Substitutions in a minibinder directed at RimO

A methionine in a surface loop, followed directly by a glutamate, a tyrosine and an aspartate, marks the site addressed here on the ribosomal protein S12 methylthiotransferase RimO from a Clostridiales bacterium. The target sequence may represent a single domain of the enzyme, and the binder is a 91-residue minibinder. All structures, and the effects of all substitutions, are computed rather than measured.

Target: MFAYSKEEGTPAAIMSGQVAEEIKEERKNKIMQLQQEISLRKNQALIGKDFEVIIEKEIEPNLYEARSYRDVPEIDGIIYVKALASHNEGEFTKVTIKDAMEYDLLGDEII

Starting design: QSELERIRELFQQLFSSGSAEQRWRRFRRFFRAMMRYARRQGQRGLNKKFRRFYVLHVAFEPDSEAGWRRAKRRFRRDLLPELRRFLRRQQ

Predicted starting complex, target first:
């Protein structure tokens, strides 16, 4: 019986490979979770601040997807805007950030 | 400590009794957890559906009883079937 030889796909060798793969998956999940936590904290620091944004598209009446008009490392995702007026794609407007998610922001239009 | 186990727990508590404020807090907590989990699992379609629903019907809503009833009805109609299919696939 060669059940514990690692050289020929024995049960012991198969279990060793399964453990290594489980460890790799666990480490990947923890890294991704940490990245999400860091991203969220950076975005939460923006709550209450005002930004000028560029309207990209309308989702519903007075609700838009927008993004920062300059390259700011803290704002890499979509900014969802609850608007006070109708806007076209490419228009600038100002928002106050009201809430944050890991990769997106929520803002209320000001003015 | 499975994140899926936590999602199931949050879902089970979602429609528990309480004030409108407590029910809205559970709803937001569940959505945030679900979006975070779906993103990490590479479930881009599921993440997008939950994020769109959240932005449209939850994120900008005041903590009212009537608003919660509307959001709950929409959730049951539009997302609950897909959520149940997703959770079954994870077993």
């Amino acid at each position: 019986m060669f059940a514990y030889s690692k050289e020929e796909g024995t049960p012991a060798a198969i279990m060793s490979g399964q453990v290594a793969e489980e460890i790799k998956e666990e480490r990947k999940n923890k890294i991704m979770q940490l990245q999400q936590e860091i991203s969220l904290r950076k975005n939460q620091a923006l709550i209450g601040k005002d930004f000028e944004v560029i309207i990209e598209k309308e989702i519903e009446p007075n609700l838009y997807e927008a993004r920062s008009y300059r390259d700011v490392p803290e704002i890499d995702g979509i900014i969802y805007v609850k608007a006070l007026a109708s806007h076209n794609e490419g228009e600038f407007t100002k928002v106050t950030i009201k809430d944050a998610m890991e990769y997106d922001l929520l803002g209320d239009e000001i003015i | 400590q499975s994140e899926l186990e936590r999602i199931r727990e949050l879902f089970q508590q979602l429609f528990s009794s309480g004030s409108a404020e407590q029910r809205w807090r559970r709803f937001r907590r569940f959505f945030r957890a679900m979006m975070r989990y779906a993103r990490r699992q590479g479930q881009r379609g599921l993440n997008k559906k939950f994020r769109r629903f959240y932005v449209l019907h939850v994120a900008f809503e005041p903590d009212s009883e009537a608003g919660w009833r509307r959001a709950k009805r929409r959730f049951r109609r539009d997302l609950l079937p897909e959520l149940r299919r997703f959770l079954r696939r994870q077993q």

The loop runs from target Met101 to Asp104, with a helix on one side and a set of strands on the other. In the starting design, binder helix 2 meets the loop and the target helix through Arg32, Met35, Arg36, Arg39 and Arg40. Binder helix 3 contributes Arg51, Tyr54, Val55 and Leu56, which lie mostly against the strands, as do Ala59 and Phe60 in the following loop. Each variant alters the binder and is compared with the baseline, the best design up to that point, beginning with the starting design.

(1) In terms of binding the target, R36Q presumably makes the binder inferior to the baseline. Binder Arg36, in helix 2, forms a salt bridge with target Glu102, packs against Glu102 and Gln36, and hydrogen-bonds to the latter through its backbone. The new glutamine still touches and hydrogen-bonds to Glu102, but it has no charge and loses contact with target Gln36. A neutral hydrogen bond appears to be an incomplete replacement for the ion pair, and the substitution is not kept.

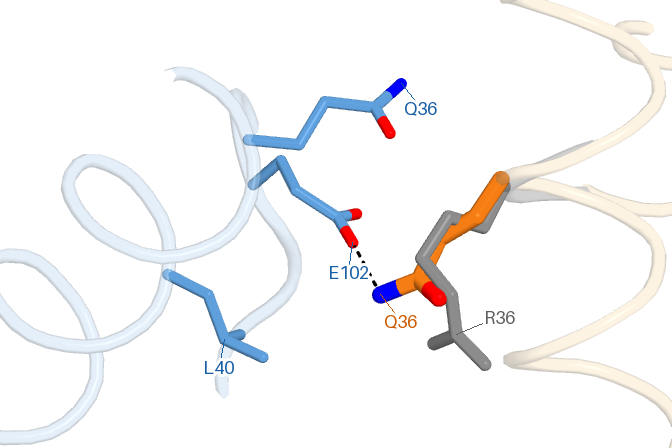
R36Q beside target Gln36, Leu40 and Glu102, with the old side chain in gray, the new one in orange and target residues in blue. Only one of the repeated predictions is pictured each time, with dashes for its possible hydrogen bonds; the description keeps to bonds found in a majority of the models.

(2) Carrying M35R, the binder is probably a much weaker binder than the baseline. Met35, in helix 2, rests against target Met101. Arginine keeps that contact and adds a salt bridge to target Glu102, yet binder Arg32 loses its hold on target Ala100 and Met101, and the backbone of binder Arg36 no longer bonds to target Gln36. Another positive charge among these arginines may unsettle the helix's fit by more than the new salt bridge repays. Met35 stays.

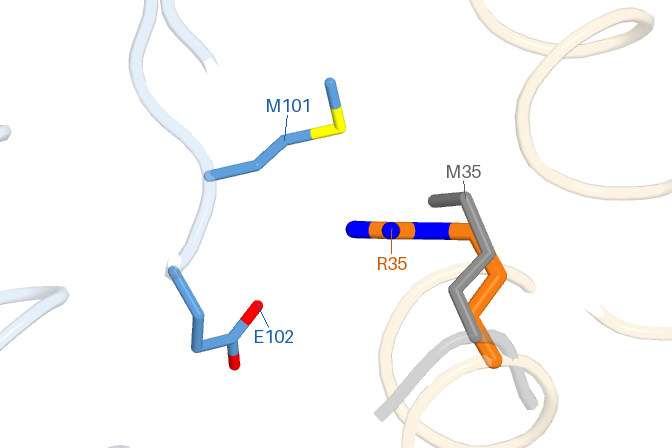
M35R with target Met101 and Glu102.

(3) Variant R32Y, modelled against the target, shows a loss in affinity. Arg32, in helix 2, hydrogen-bonds to the backbone of target Ala100 and packs against Met101. Tyrosine preserves both interactions and adds a hydrogen bond to target Asp99, so the local contacts do not explain the result. The removal of positive charge near an acidic loop may contribute, as may the loss of packing by binder Tyr54 and Leu56. The baseline is unchanged.

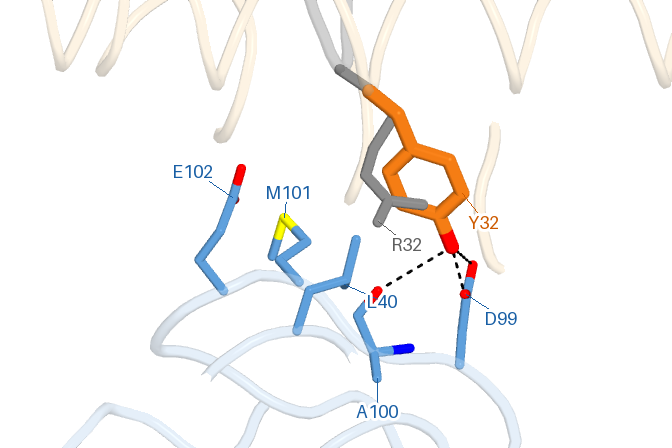
R32Y with target Asp99, Ala100, Met101 and Glu102.

(4) The R32P variant binds the target worse, probably. Proline makes no lasting contact, so the hydrogen bond to target Ala100 and the packing on Met101 both disappear. It also lacks the backbone NH that a helix normally uses, and could distort helix 2. Proline and tyrosine both give up arginine's charge and flexible reach, which may be their common shortcoming. Arg32 is retained.

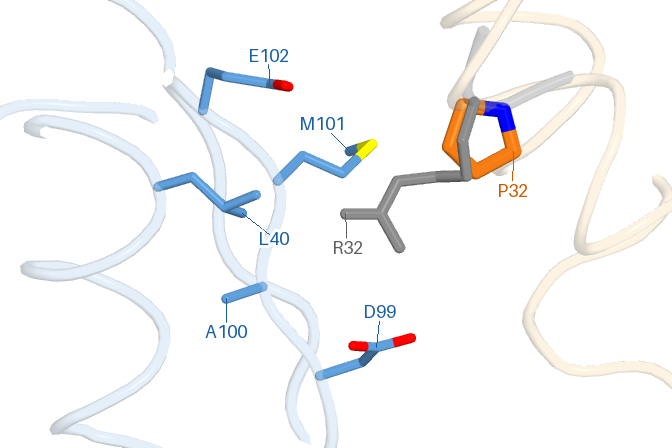
R32P with target Ala100, Met101 and Glu102.

(5) Against the baseline, the A59R variant is predicted to lose heavily on affinity. Ala59, in the loop after helix 3, sets its methyl group against target Leu106. With arginine there, the complex cannot be modelled reliably, so no new contacts can be described. A long, charged side chain plausibly fits poorly where a small nonpolar one sits close to the target strand. The variant is dropped.

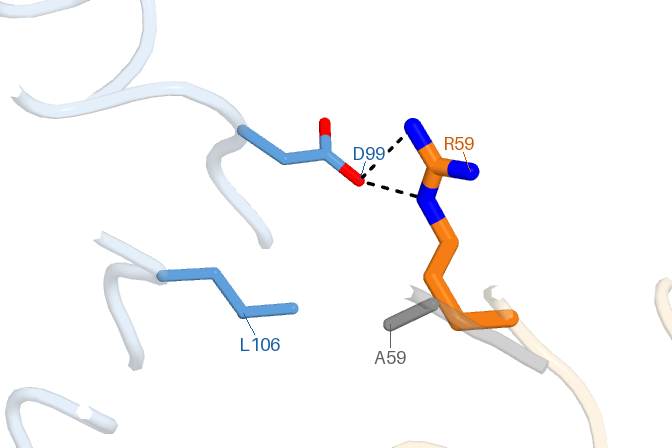
A59R with target Asp99 and Leu106.

(6) For target binding, R40D presumably leaves the binder far inferior to the baseline. Arg40, in helix 2, lies along Met32, Gln33 and Gln36 of the target helix. The much shorter aspartate only grazes the glutamines, while binder Arg32 and Arg36 lose their hydrogen bonds to target Ala100 and Gln36, respectively. The long arginine side chain seems to brace helix 2 against the target, although the effects of shortening and charge reversal cannot be separated. Arg40 remains.

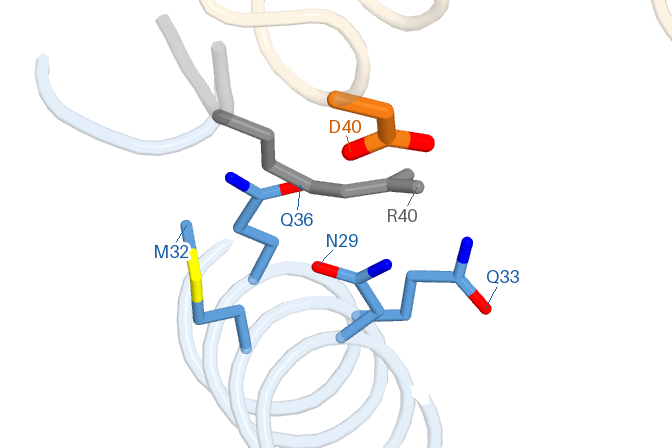
R40D with target Met32, Gln33 and Gln36.

(7) With F60V, the design is probably a far weaker binder than the baseline. Phe60, in the loop after helix 3, packs among target Leu63, Lys82, Lys98 and Leu106, where the leucines and the hydrocarbon stems of the lysines offer a nonpolar surface. The valine variant yields no dependable binding geometry. Its short, branched side chain is unlikely to span the area covered by the ring, and it is not carried forward.

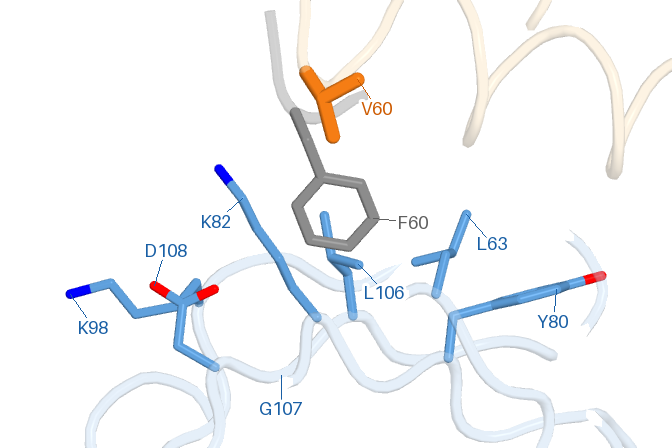
F60V with target Leu63, Lys82, Lys98 and Leu106.

(8) Variant F60L, evaluated against the target, gives a large predicted loss in affinity. Leucine reaches farther than valine and is strongly hydrophobic, but the binder's placement is again uncertain. Hydrophobicity alone is apparently insufficient to replace the ring's packing between the target leucines and lysines. Phe60 stays.

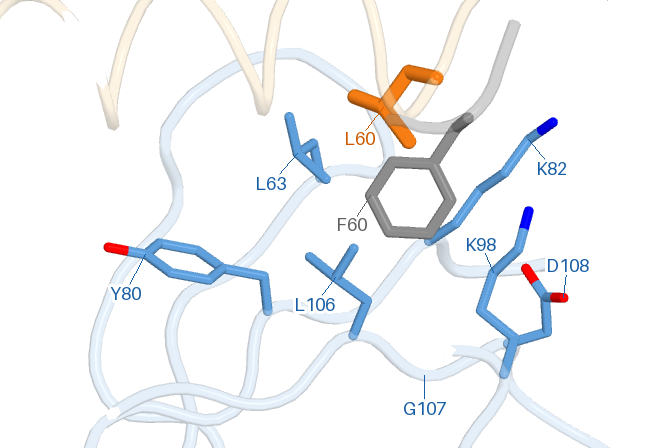
F60L, laid onto the baseline's pose, with target Leu63, Lys82, Lys98 and Leu106.

(9) The V55H variant probably binds the target less well. Val55, in helix 3, packs against target Leu63 and Tyr80. Histidine keeps Tyr80 and reaches target Asp104 but leaves Leu63, while binder Phe60 picks up contact with Tyr80. The larger, more polar ring seems a poorer match for this nonpolar patch than compact valine, which is kept.

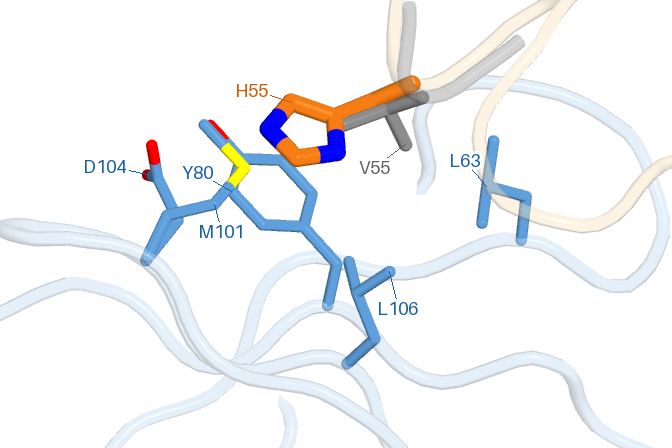
V55H with target Leu63, Tyr80 and Asp104.

(10) Set against the baseline, the M35I variant ties on predicted affinity. Isoleucine does not maintain the packing that Met35 makes on target Met101, and the other contacts are unchanged. That packing therefore seems to contribute little, which suggests that M35R suffers from what arginine introduces more than from the removal of methionine. With no advantage to the variant, the baseline stands.

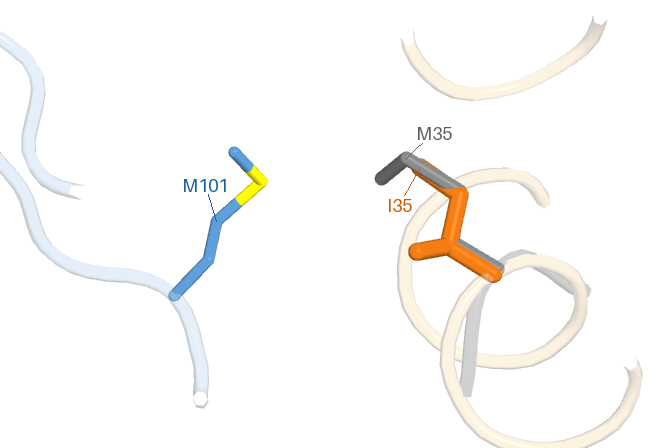
M35I with target Met101.

(11) As regards binding, A59Y presumably makes the binder inferior to the baseline. Like alanine, tyrosine touches target Leu106, and it also packs against Asp99. Binder Val55 and Leu56 gain some packing, but Phe60 loses target Lys98 and Arg51 loses its hydrogen bond to target Tyr80. The ring appears to be accommodated at the cost of shifting its neighbours. The substitution is discarded.

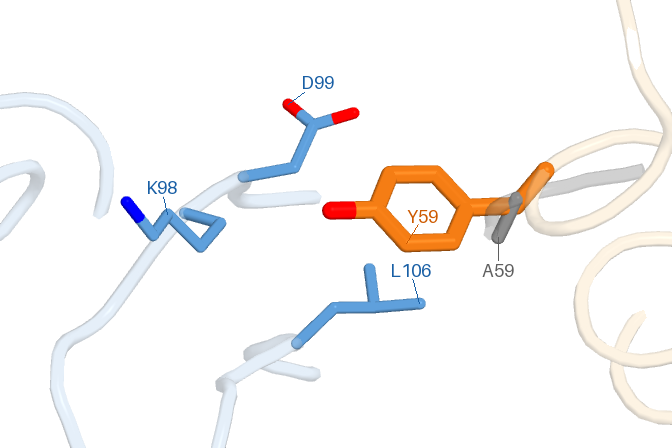
A59Y with target Lys98, Asp99 and Leu106.

(12) Carrying R36L, the design is probably a weaker binder than the baseline. Leucine packs against target Gln36, Glu102 and Tyr103, but the salt bridge and backbone hydrogen bond of Arg36 are gone, as is the bond from binder Arg32 to target Ala100. Neither polar glutamine nor nonpolar leucine matches arginine, pointing to the charge pairing with Glu102 as the useful feature. Arg36 is retained.

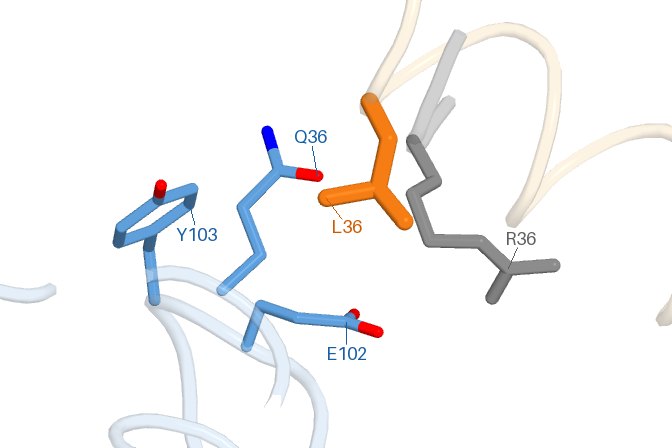
R36L with target Gln36, Glu102 and Tyr103.

(13) Variant V55W, modelled against the target, shows a large loss in affinity. With tryptophan replacing the valine that contacts target Leu63 and Tyr80, no trustworthy arrangement of the complex emerges. Taken with the milder penalty for histidine, this suggests limited room between helix 3 and the strands. Val55 stays.

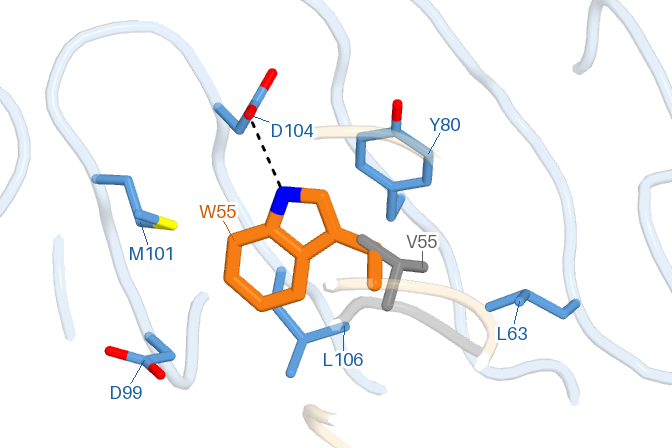
V55W with target Leu63, Tyr80 and Leu106.

(14) The A59I variant binds the target much worse, probably. Isoleucine might seem a natural partner for target Leu106, but the binder has no well-defined placement. Charged, aromatic and aliphatic replacements all fall below alanine, so a small side chain appears to suit this spot. Size is not the whole explanation, since the larger tyrosine costs less than isoleucine, whose branching next to the backbone may be awkward here. Ala59 is kept.

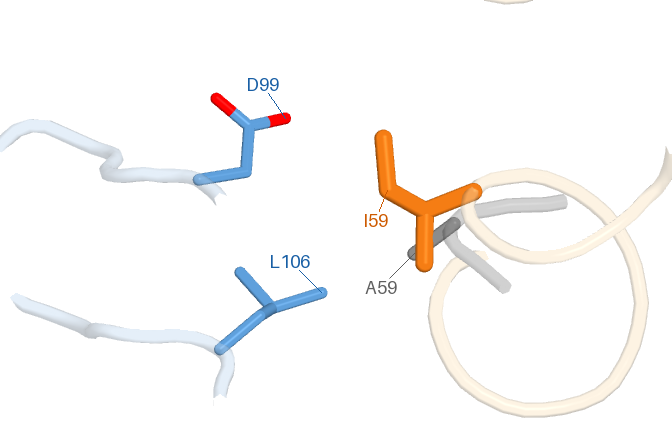
A59I with target Asp99 and Leu106.

(15) Against the baseline, the F60M variant loses by a wide margin on predicted affinity. Methionine is long and flexible enough to reach toward the target leucines and lysines, yet the modelled complex is unreliable, as with valine and leucine. The common inference is that this surface favors the broad, flat ring of phenylalanine. The baseline is unchanged.

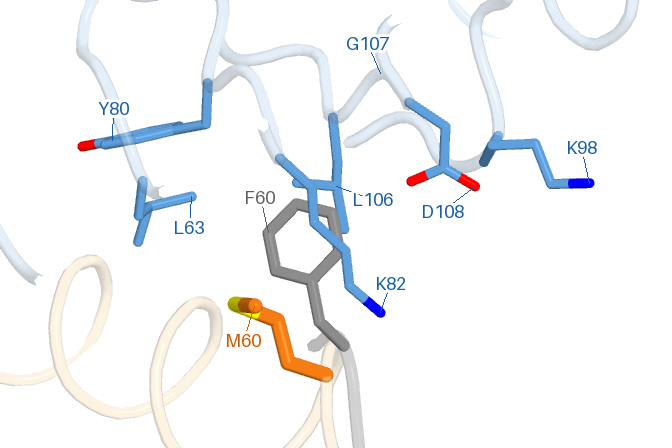
F60M with target Leu63, Lys82, Lys98 and Leu106.

(16) In terms of binding the target, L56N presumably renders the binder inferior to the baseline. Leu56, in helix 3, packs against target Ile59 and Glu60. Asparagine retains only Glu60 and forms no compensating hydrogen bond. A polar amide probably suits this partly nonpolar strand surface less well than a hydrocarbon side chain, and it is not adopted.

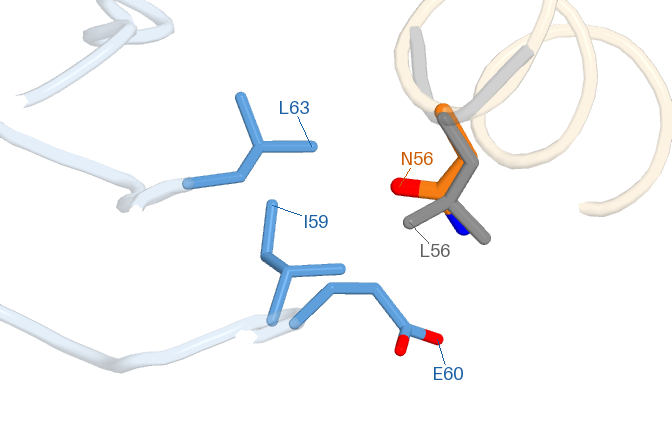
L56N with target Ile59, Glu60 and Leu63.

(17) Carrying L56V, the design is probably a stronger binder than the baseline. Valine keeps target Glu60 and exchanges Ile59 for Leu63. Elsewhere, binder Arg32 gains a salt bridge to target Glu102, and the backbone of binder Ala59 hydrogen-bonds to target Lys98. Asparagine also loses Ile59, so the difference likely lies in valine remaining nonpolar while its compactness lets the binder settle differently. L56V becomes the baseline.

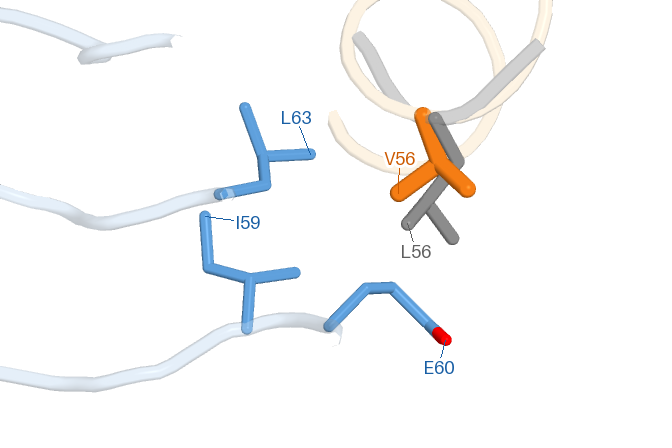
L56V with target Ile59, Glu60 and Leu63.

(18) Variant N47Y, built on L56V and modelled against the target, shows a gain in affinity. Asn47, in helix 3, has no persistent target contact, and tyrosine only brushes target Tyr103 and Asp104. Binder Arg51, one turn along the helix, gains a salt bridge to Asp104, while the Ala59 hydrogen bond to target Lys98 is lost. The benefit may be indirect, with the ring helping to position Arg51, though the contacts do not establish this. N47Y is carried forward.

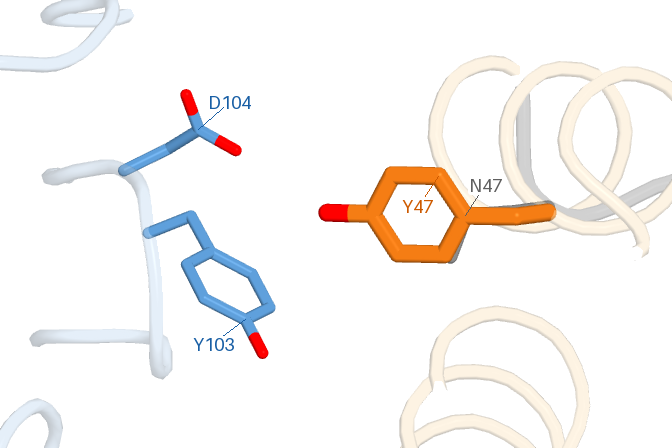
N47Y with target Tyr103 and Asp104.

The best design overall is L56V+N47Y, which is predicted to bind far better than the starting design and has a confidently modelled interface. In this complex, binder Arg52 also forms a salt bridge with target Glu60, Arg40 hydrogen-bonds to target Gln36, and Val56 holds steady contact only with Glu60.

Final design: QSELERIRELFQQLFSSGSAEQRWRRFRRFFRAMMRYARRQGQRGLYKKFRRFYVVHVAFEPDSEAGWRRAKRRFRRDLLPELRRFLRRQQ

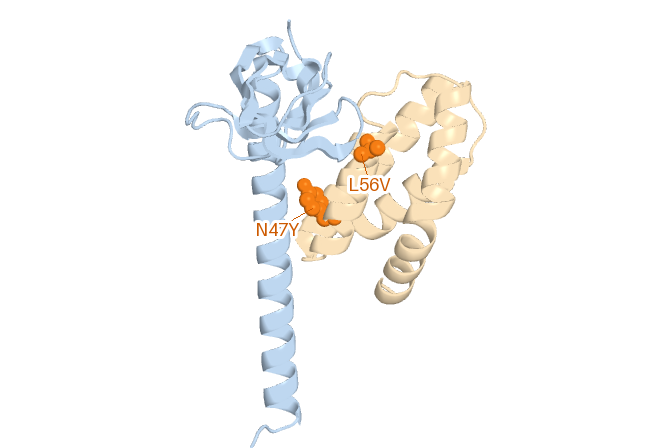
The whole final complex, with the target in pale blue, the binder in pale orange and the side chains that differ from the start as orange spheres.

For this target, the predictions favor a closely fitted nonpolar patch bordered by arginines. On the strands, they favor phenylalanine at binder position 60 against target Leu63, Lys82, Lys98 and Leu106, alanine at 59 against Leu106, and valine at 55 and 56. Along the target loop and helix, they favor arginine at binder positions 32 and 36, where it pairs with Glu102, and at 40, where it lies along the helix. Tyrosine is preferred to asparagine at the peripheral position 47, and position 35 accepts methionine or isoleucine. Binder Arg39, Arg51, Arg52 and Tyr54 also contact the target, but their importance is untested.

The predictions argue against aliphatic replacements for Phe60, larger side chains at 55 and 59, a polar amide at 56, removal of the arginines at 32, 36 or 40, and an extra arginine at 35. A new contact at one position is of little predicted value when it comes at the expense of neighbouring ones.